# Designing a minibinder against a bacterial acyl-CoA thioester hydrolase

This site on a bacterial acyl-CoA thioester hydrolase presents two kinds of surface. One is a strand edge with exposed backbone hydrogen-bonding groups. The other is a neighbouring helical face where aliphatic and aromatic side chains lie among charged ones. The chemical problem is to cover the nonpolar surface without leaving polar groups buried and unpaired.

Target sequence: MKAKALLSATTELEVQFFDVDSMRVVWHGNYVKYLEVARCELLKLFDYNYLQMEASGYMWPIVDMRIKYVASAKLSEWITIEASLVEYQTRIKIDYIVRDKTTQKILTKAHTIQVAVEMSTGEMSFNTPQCLLDKLAPFLDKE

Starting binder, 77 residues: MEVEVEVRPGIELVIDAEMVEYVELLLRSRFGSPEEAEERVVRQMRRSFRREGVSEMYIDLAEALYRGMFDYVMKNQ

Here is the predicted structure of the unmutated complex.
């Protein structure tokens, strides 16, 4: 059973000709850029995208990723990508679901895990930095 | 039927046999060797992703997935 997400964001996009191979099907690796787009929309909800991460003094390398390809997306199809923040207290874990916009058929499922690394020392944090937890506080059930 | 492939430590790809066959067909339809096709696809992807503003972190992930997929397909010929 999957843990409940704290928040989610959904992005819609149309598959472009430069996303597809010679047979007009999206290359498997190209889904990764769709994941980044959706992740950036999620991070904007709590104001912690790349510029804010850098300003906070932390890098957030991806240390784990799993991607499962279920079905292909084709040229000119519209897809949705839902990114959900499911872990945030010690690391950031985001779950992704990519769907065909029209049929709602699942095309791809994935997750990424990122950990905080202090830019000044290169040291990995065992816990999510307080600066990020403060930005998430408005979305928690506590006031 | 699903196959799990660890393309690098911490990076896992899950694909089915139909996807493998599709990628095999695609690789064999390109000019040159499969290794040459892999390098061209990766180079094209990296250039395209940078133009689109994809971060280097995600470009590196995409490259790992492309290479892992191609390597898996070529080894399971």
């Amino acid at each position: 059973m999957k843990a409940k997400a704290l928040l989610s964001a959904t992005t819609e996009l149309e598959v472009q000709f430069f996303d597809v191979d010679s047979m007009r099907v999206v290359w498997h690796g190209n889904y990764v850029k769709y994941l980044e787009v959706a992740r950036c929309e999620l991070l904007k909800l709590f104001d912690y995208n790349y510029l804010q991460m850098e300003a906070s003094g932390y890098m957030w390398p991806i240390v784990d990723m799993r991607i499962k390809y279920v079905a292909s997306a084709k040229l000119s199809e519209w897809i949705t990508i839902e990114a959900s923040l499911v872990e945030y207290q010690t690391r950031i874990k985001i779950d992704y679901i990519v769907r065909d916009k029209t049929t709602q058929k699942i095309l791809t499922k994935a997750h990424t895990i990122q950990v905080a690394v202090e830019m000044s020392t290169g040291e990995m944090s065992f816990n999510t930095p307080q600066c990020l937890l403060d930005k998430l506080a408005p979305f928690l059930d506590k006031e | 039927m699903e196959v799990e492939v660890e393309v690098r430590p911490g990076i896992e790809l899950v694909i089915d046999a139909e996807m493998v066959e599709y990628v095999e067909l695609l690789l064999r339809s390109r000019f040159g060797s499969p290794e040459e096709a892999e390098e061209r696809v990766v180079r094209q992807m990296r250039r395209s992703f940078r133009r689109e503003g994809v971060s280097e972190m995600y470009i590196d992930l995409a490259e790992a997935l492309y290479r892992g997929m191609f390597d898996y397909v070529m080894k399971n010929q």

Nothing here has been assayed: all structures and effects on binding are a model's predictions.

In the starting design, the binder's second strand pairs with target Met65, Ile67 and Tyr69. Its first helix lies over target Asp21 and Trp27, its second meets target Lys33, and its third runs across target Val32 and Ile62. Each step makes one or more replacements in the best design so far and is compared with that design.

Step 1. Binder glycine 10 to lysine changes a loop residue whose backbone hydrogen-bonds to that of target Met65. The predicted effect on binding is negative. Lys10 keeps the bond, adds another to the backbone of target Val63 and rests against target Asp64. However, binder Glu2 and Glu4 lose their salt bridges to target Lys68 and Arg66, which may outweigh the new contacts. Gly10 stays.

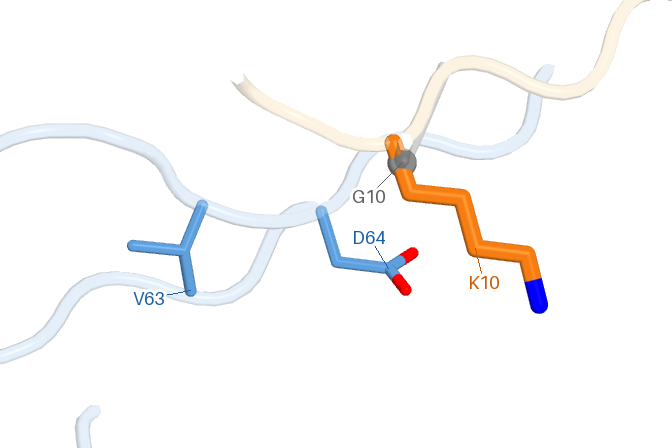
Glycine 10 to lysine beside target Val63 and Asp64, with the old residue gray, the new one orange and target residues blue. These views use one predicted model apiece and draw its polar contacts as dashes; a bond that most other predictions lack is treated as absent in the text.

Step 2. Binder glutamate 12 to lysine falls in the second strand, where Glu12 pairs with the backbone of target Met65 and Ile67 and lies against target Arg66 in a salt bridge. In the model, the replacement appears highly detrimental to binding. No reliable bound arrangement emerges, plausibly because an attraction to the arginine becomes a repulsion. Glu12 stays.

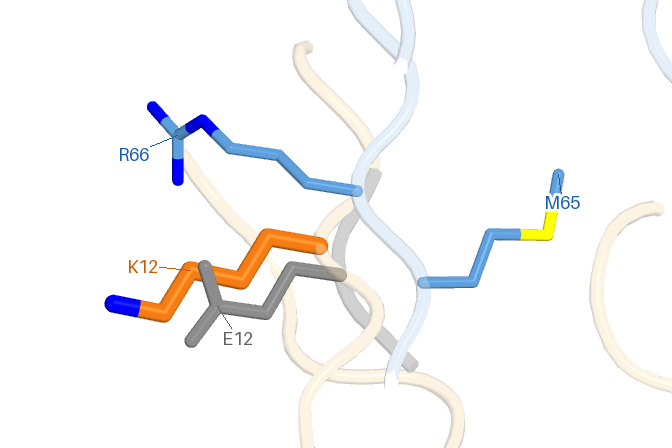
Glutamate 12 to lysine, overlaid on the earlier design's pose, with target Met65 and Arg66.

Step 3. Binder tyrosine 22 to phenylalanine, methionine 57 to glutamate and tyrosine 58 to aspartate come together. Tyr22, in the first helix, hydrogen-bonds to target Asp21 and touches target Met23 and Val25. In the third helix, Met57 meets target Pro61 and Ile62, while Tyr58 sits among target Val32, Leu35, Glu36, Arg39 and Ile62. The combination reduces predicted affinity and is dropped. The model cannot place this binder with confidence. A charge in Tyr58's largely nonpolar seat is a plausible cause, though the replacements are not separated here.

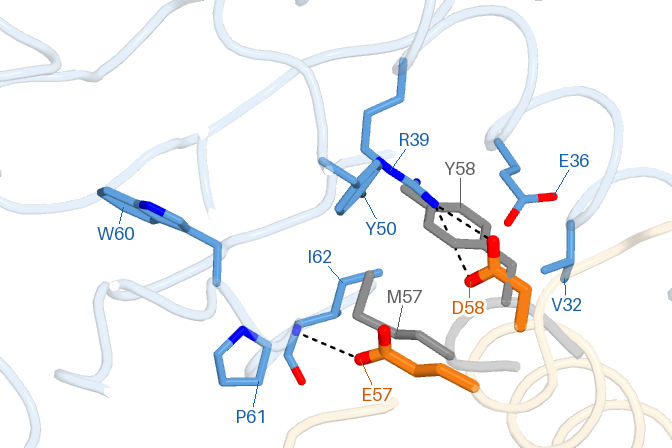
Tyrosine 58 to aspartate and methionine 57 to glutamate near target Val32, Glu36, Arg39 and Ile62.

Step 4. Binder methionine 57 to glutamate is now made alone, at the position touching target Pro61 and Ile62. It appears to improve modelled binding and is carried forward. Glu57 still leans on target Ile62 and now hydrogen-bonds to its backbone, which probably explains the gain. Elsewhere, binder Phe70 reaches target His28, and binder Ser55 lets go of target Tyr50. The loss in step 3 therefore likely comes from one or both tyrosine replacements.

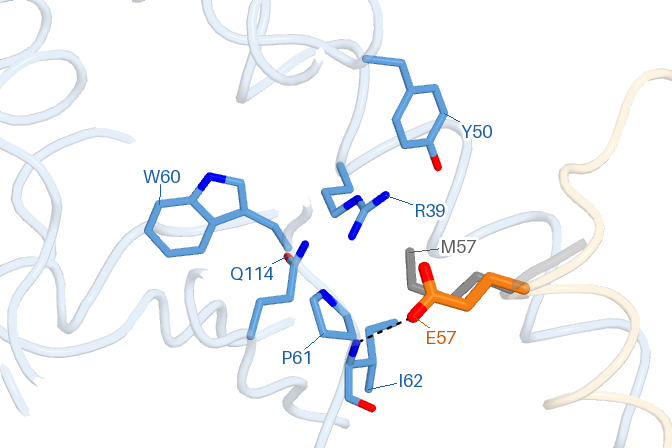
Methionine 57 to glutamate with target Arg39, Tyr50, Pro61 and Ile62.

Step 5. Binder glutamate 12 to arginine replaces the strand residue that pairs with target Met65 and Ile67 and forms a salt bridge with target Arg66. The expected effect on affinity is strongly detrimental. As with lysine, the bound position is uncertain, suggesting that positive charge matters more than the side chain's shape. The variant is dropped.

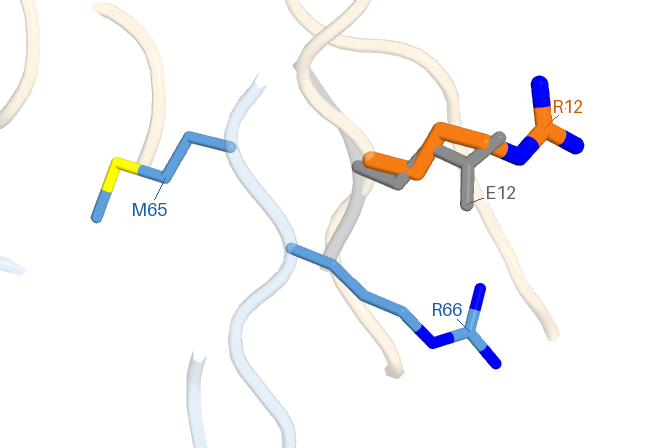
Glutamate 12 to arginine, overlaid on the earlier design's pose, beside target Met65 and Arg66.

Step 6. Binder tyrosine 58 to tryptophan, leucine 61 to isoleucine and leucine 65 to valine all lie in the third helix. Tyr58 occupies the pocket between target Val32 and Ile62 and hydrogen-bonds to target Arg39. Leu61 touches target Ile62 and Met65, and Leu65 touches target Ile67. Against the best design so far, the predicted binding outcome is a gain, and all three are carried forward. Trp58 gives up the hydrogen bond but keeps the pocket contacts and adds target Met65. Ile61 adds target Val32, while Val65 trades target Ile67 for Val32 and makes a backbone hydrogen bond to target His28. Fuller nonpolar packing is the likely reason, with no single replacement shown to be responsible.

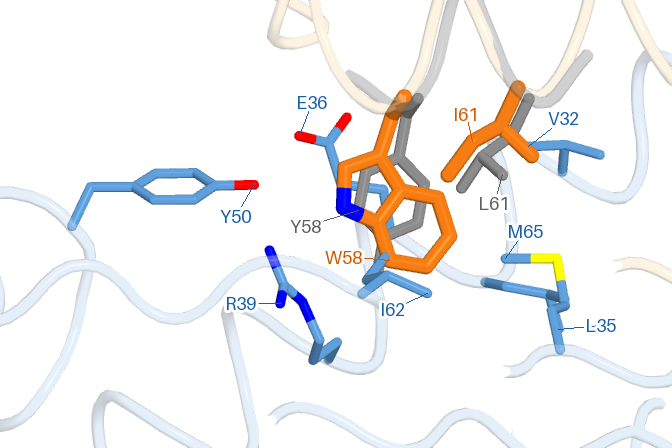
Tyrosine 58 to tryptophan and leucine 61 to isoleucine among target Val32, Leu35, Ile62 and Met65.

Step 7. Binder glutamate 12 to arginine is made in this updated design, where Glu12 retains its strand pairing and its salt bridge to target Arg66. The computed effect on binding is strongly negative, and the variant is dropped. No dependable complex is predicted, so the repacked helix seems unable to offset the charge reversal.

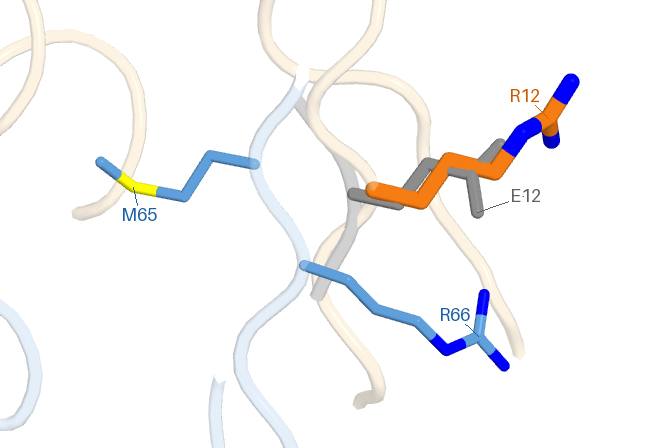
Glutamate 12 to arginine, superimposed on the earlier design's pose, with target Met65 and Arg66.

Step 8. Binder methionine 19 to leucine alters a first-helix residue that touches both His28 and Tyr69 of the target. In the prediction, it appears very detrimental to binding. Leu19 keeps only the tyrosine contact, and binder Glu4 no longer lies against target Arg66. Leucine is also nonpolar, but its shorter, branched chain probably cannot span the two rings. Met19 stays.

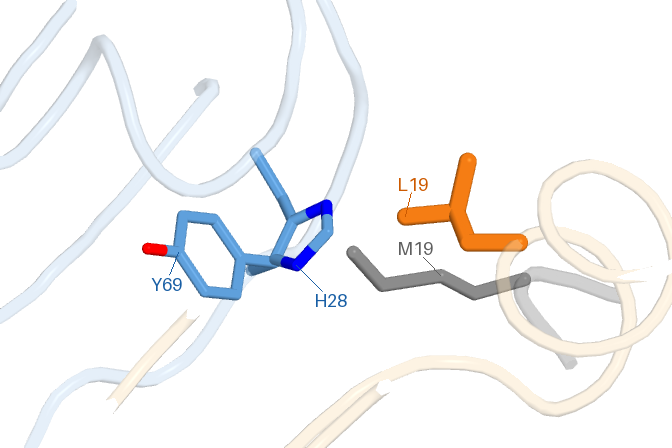
Methionine 19 to leucine with target His28 and Tyr69.

Step 9. Binder methionine 19 to isoleucine, methionine 45 to serine and tryptophan 58 to phenylalanine change one residue in each helix. Met19 spans target His28 and Tyr69, Met45 grazes target Asn30, and Trp58 fills the pocket beside target Ile62. These replacements sharply reduce predicted affinity and are dropped. The new contacts cannot be assigned reliably. Shorter reach at position 19 would fit step 8, and the smaller ring at 58 may also contribute.

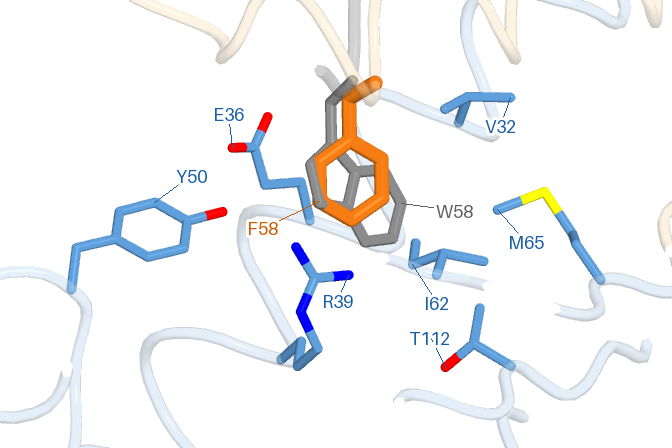
Tryptophan 58 to phenylalanine near target Val32, Arg39, Ile62 and Met65.

Step 10. Binder tyrosine 66 to isoleucine replaces a third-helix ring that lies on target Trp27, His28 and Gly29 and hydrogen-bonds to target Asn30. It appears to impair modelled binding severely. Ile66 touches only target Trp27. Contacts shift along the binder's first helix, and binder Val14 loses its backbone bond to target Tyr69. Isoleucine has neither a flat face nor a hydroxyl, which likely accounts for the loss. Tyr66 stays.

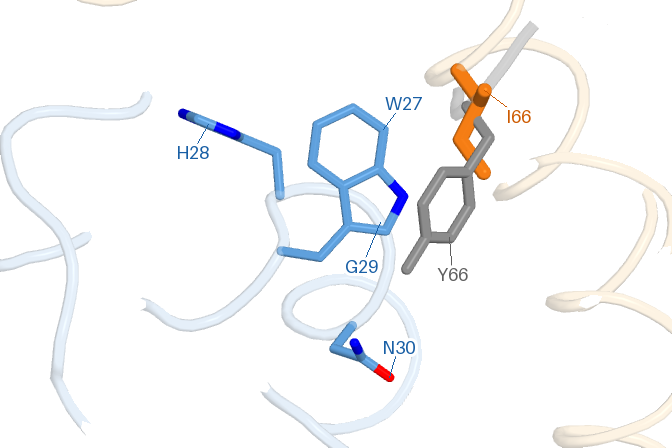
Tyrosine 66 to isoleucine with target Trp27, His28, Gly29 and Asn30.

Step 11. Binder valine 7 to alanine, glutamate 12 to arginine and isoleucine 15 to methionine fall in the two strands. Val7 has no consistent target contact, Glu12 pairs with target Arg66, and Ile15 just brushes target Tyr69. The expected effect on affinity is highly detrimental, and the set is dropped. The model finds no convincing placement. Arg12 alone behaves similarly, so it could account for the result.

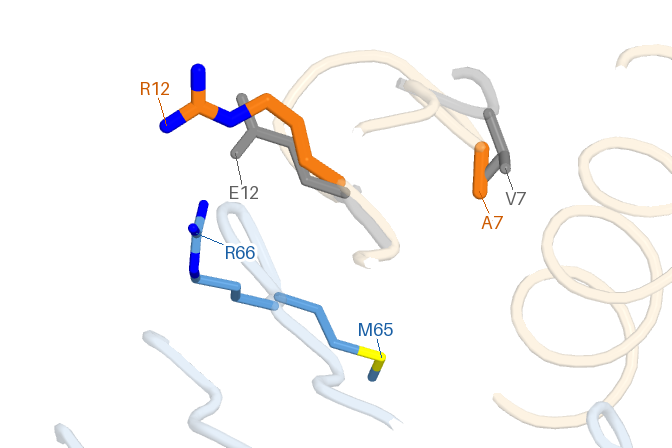
Glutamate 12 to arginine and valine 7 to alanine, overlaid on the earlier design's pose, with target Met65 and Arg66.

Step 12. Binder tyrosine 22 to methionine changes the residue that hydrogen-bonds to target Asp21 and covers Met23 and Val25 in the same target loop. Relative to the best design so far, the predicted binding outcome is a loss. Met22 makes no lasting contact, and binder Met19 slips off target His28. A flexible chain without a hydroxyl probably holds this loop less well than a phenol ring does. Tyr22 stays.

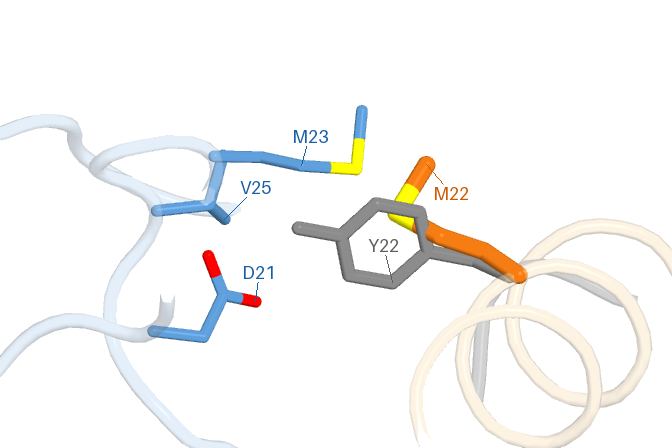
Tyrosine 22 to methionine beside target Asp21, Met23 and Val25.

Step 13. Binder arginine 30 to phenylalanine, valine 54 to tyrosine and serine 55 to asparagine are all loop replacements. Arg30 has no regular target partner, Val54 touches target Lys33, and Ser55 touches target Tyr50 and bonds to target Glu36 through both backbone and side chain. The computed effect on binding is strongly negative, and none is kept. Phe30 gains target Trp27 and Tyr54 adds target Val37, but Asn55 lacks the side-chain bond and binder Glu52 stops resting on target Lys33. These losses may outweigh the added nonpolar contact, though the cause is not isolated.

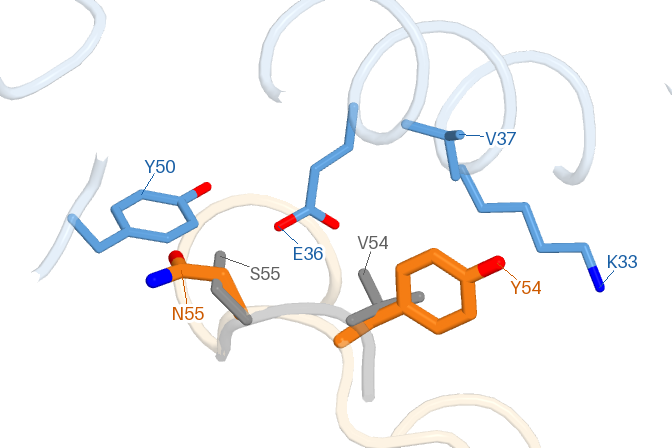
Serine 55 to asparagine and valine 54 to tyrosine with target Lys33, Glu36, Val37 and Tyr50.

Step 14. Binder glutamate 12 to arginine and isoleucine 15 to methionine are joined by leucine 25 to alanine. Glu12 pairs with target Arg66, Ile15 skims target Tyr69, and Leu25, in the first helix, has no persistent target contact. The set appears highly detrimental to predicted binding and is dropped. Arg12 keeps the strand pairing and forms a salt bridge with target Asp64, but sits close to target Arg66, consistent with the repulsion inferred earlier. Met15 and Ala25 add no contacts, while binder Val65 and Tyr66 lose touch with target Val32 and His28, respectively.

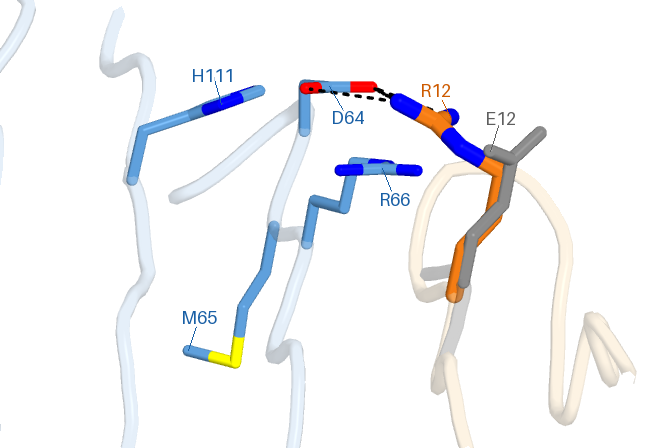
Glutamate 12 to arginine among target Asp64, Met65, Arg66 and His111.

Step 15. Binder leucine 26 to tyrosine changes a first-helix residue resting on target Asp21 and Trp27. The replacement greatly reduces predicted affinity. Tyr26 keeps only the tryptophan contact, and binder Tyr22 loses both its hydrogen bond and its packing with target Asp21. The larger ring may push the helix away from this loop. Leu26 stays.

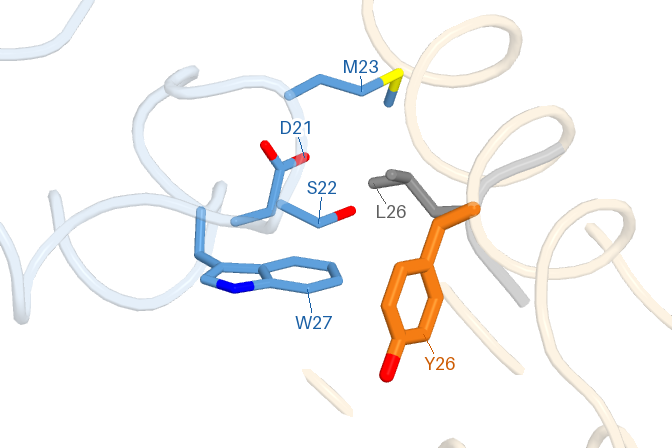
Leucine 26 to tyrosine near target Asp21, Ser22, Met23 and Trp27.

Step 16. Binder isoleucine 11 to lysine, methionine 19 to aspartate and tryptophan 58 to aspartate come together. Ile11, in the second strand, touches target Met65, Met19 spans target His28 and Tyr69, and Trp58 occupies its pocket. The combination appears to impair modelled binding severely and is dropped. No trustworthy bound structure results. Burying charges at nonpolar contacts is probably costly, but each replacement's share is unknown.

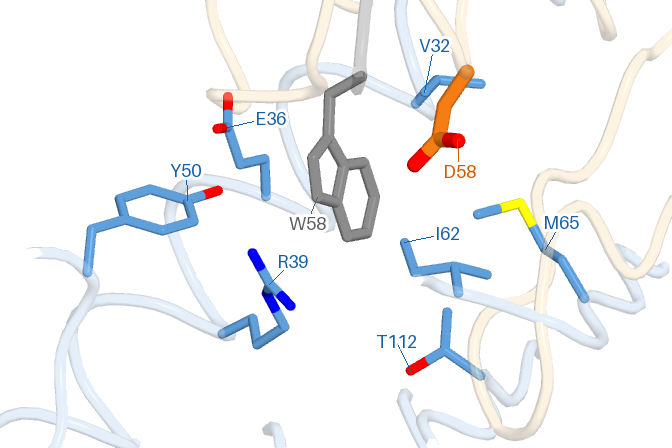
Tryptophan 58 to aspartate, overlaid on the earlier design's pose, with target Val32, Glu36, Ile62 and Met65.

Step 17. Binder alanine 62 to isoleucine changes a third-helix residue facing target Val32. The expected effect on affinity is strongly detrimental. Ile62 of the binder adds contacts with target Gly29 and Lys33, while binder Glu52 stops lying against that lysine and moves away from the like charge of target Asp19. The contacts alone do not explain so large a loss, though a branched side chain may crowd closely spaced helices. Ala62 stays.

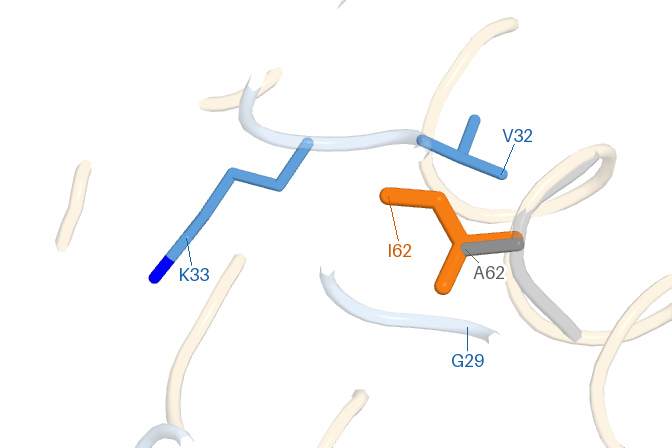
Alanine 62 to isoleucine with target Gly29, Val32 and Lys33.

The best design overall comes from step 6 and carries Glu57, Trp58, Ile61 and Val65. It is predicted to bind far better than the starting design, and its interface is modelled with confidence.

Final sequence: MEVEVEVRPGIELVIDAEMVEYVELLLRSRFGSPEEAEERVVRQMRRSFRREGVSEEWIDIAEAVYRGMFDYVMKNQ

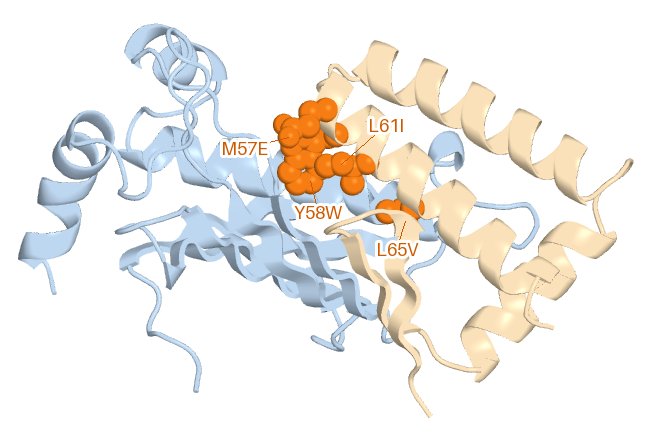
The whole final complex, with the target pale blue, the binder pale orange and side chains that differ from the start as orange spheres.

Along the target's strand edge, the predictions favor backbone pairing through binder positions 10, 12 and 14, with glutamate at 12 facing target Arg66. They strongly disfavor lysine or arginine at 12, and prefer glycine to lysine at 10.

In the binder's third helix, they favor Glu57 bonding to the backbone of target Ile62, and Trp58, Ile61 and Val65 as a nonpolar group around target Val32 and Met65. The same helix does best with a small alanine at 62 and with tyrosine at 66, whose ring and hydroxyl serve target Trp27 through Asn30. In the binder's first helix, they favor a long Met19 between target His28 and Tyr69, a hydrogen-bonding Tyr22 at target Asp21, and a moderately sized Leu26 beside it.

The changes to avoid are shortening binder position 19, removing the rings at 22 or 66, and adding bulk at 26 or 62. Aspartate at 58 and loss of the serine at 55 also look unfavorable, although that evidence comes only from combined replacements.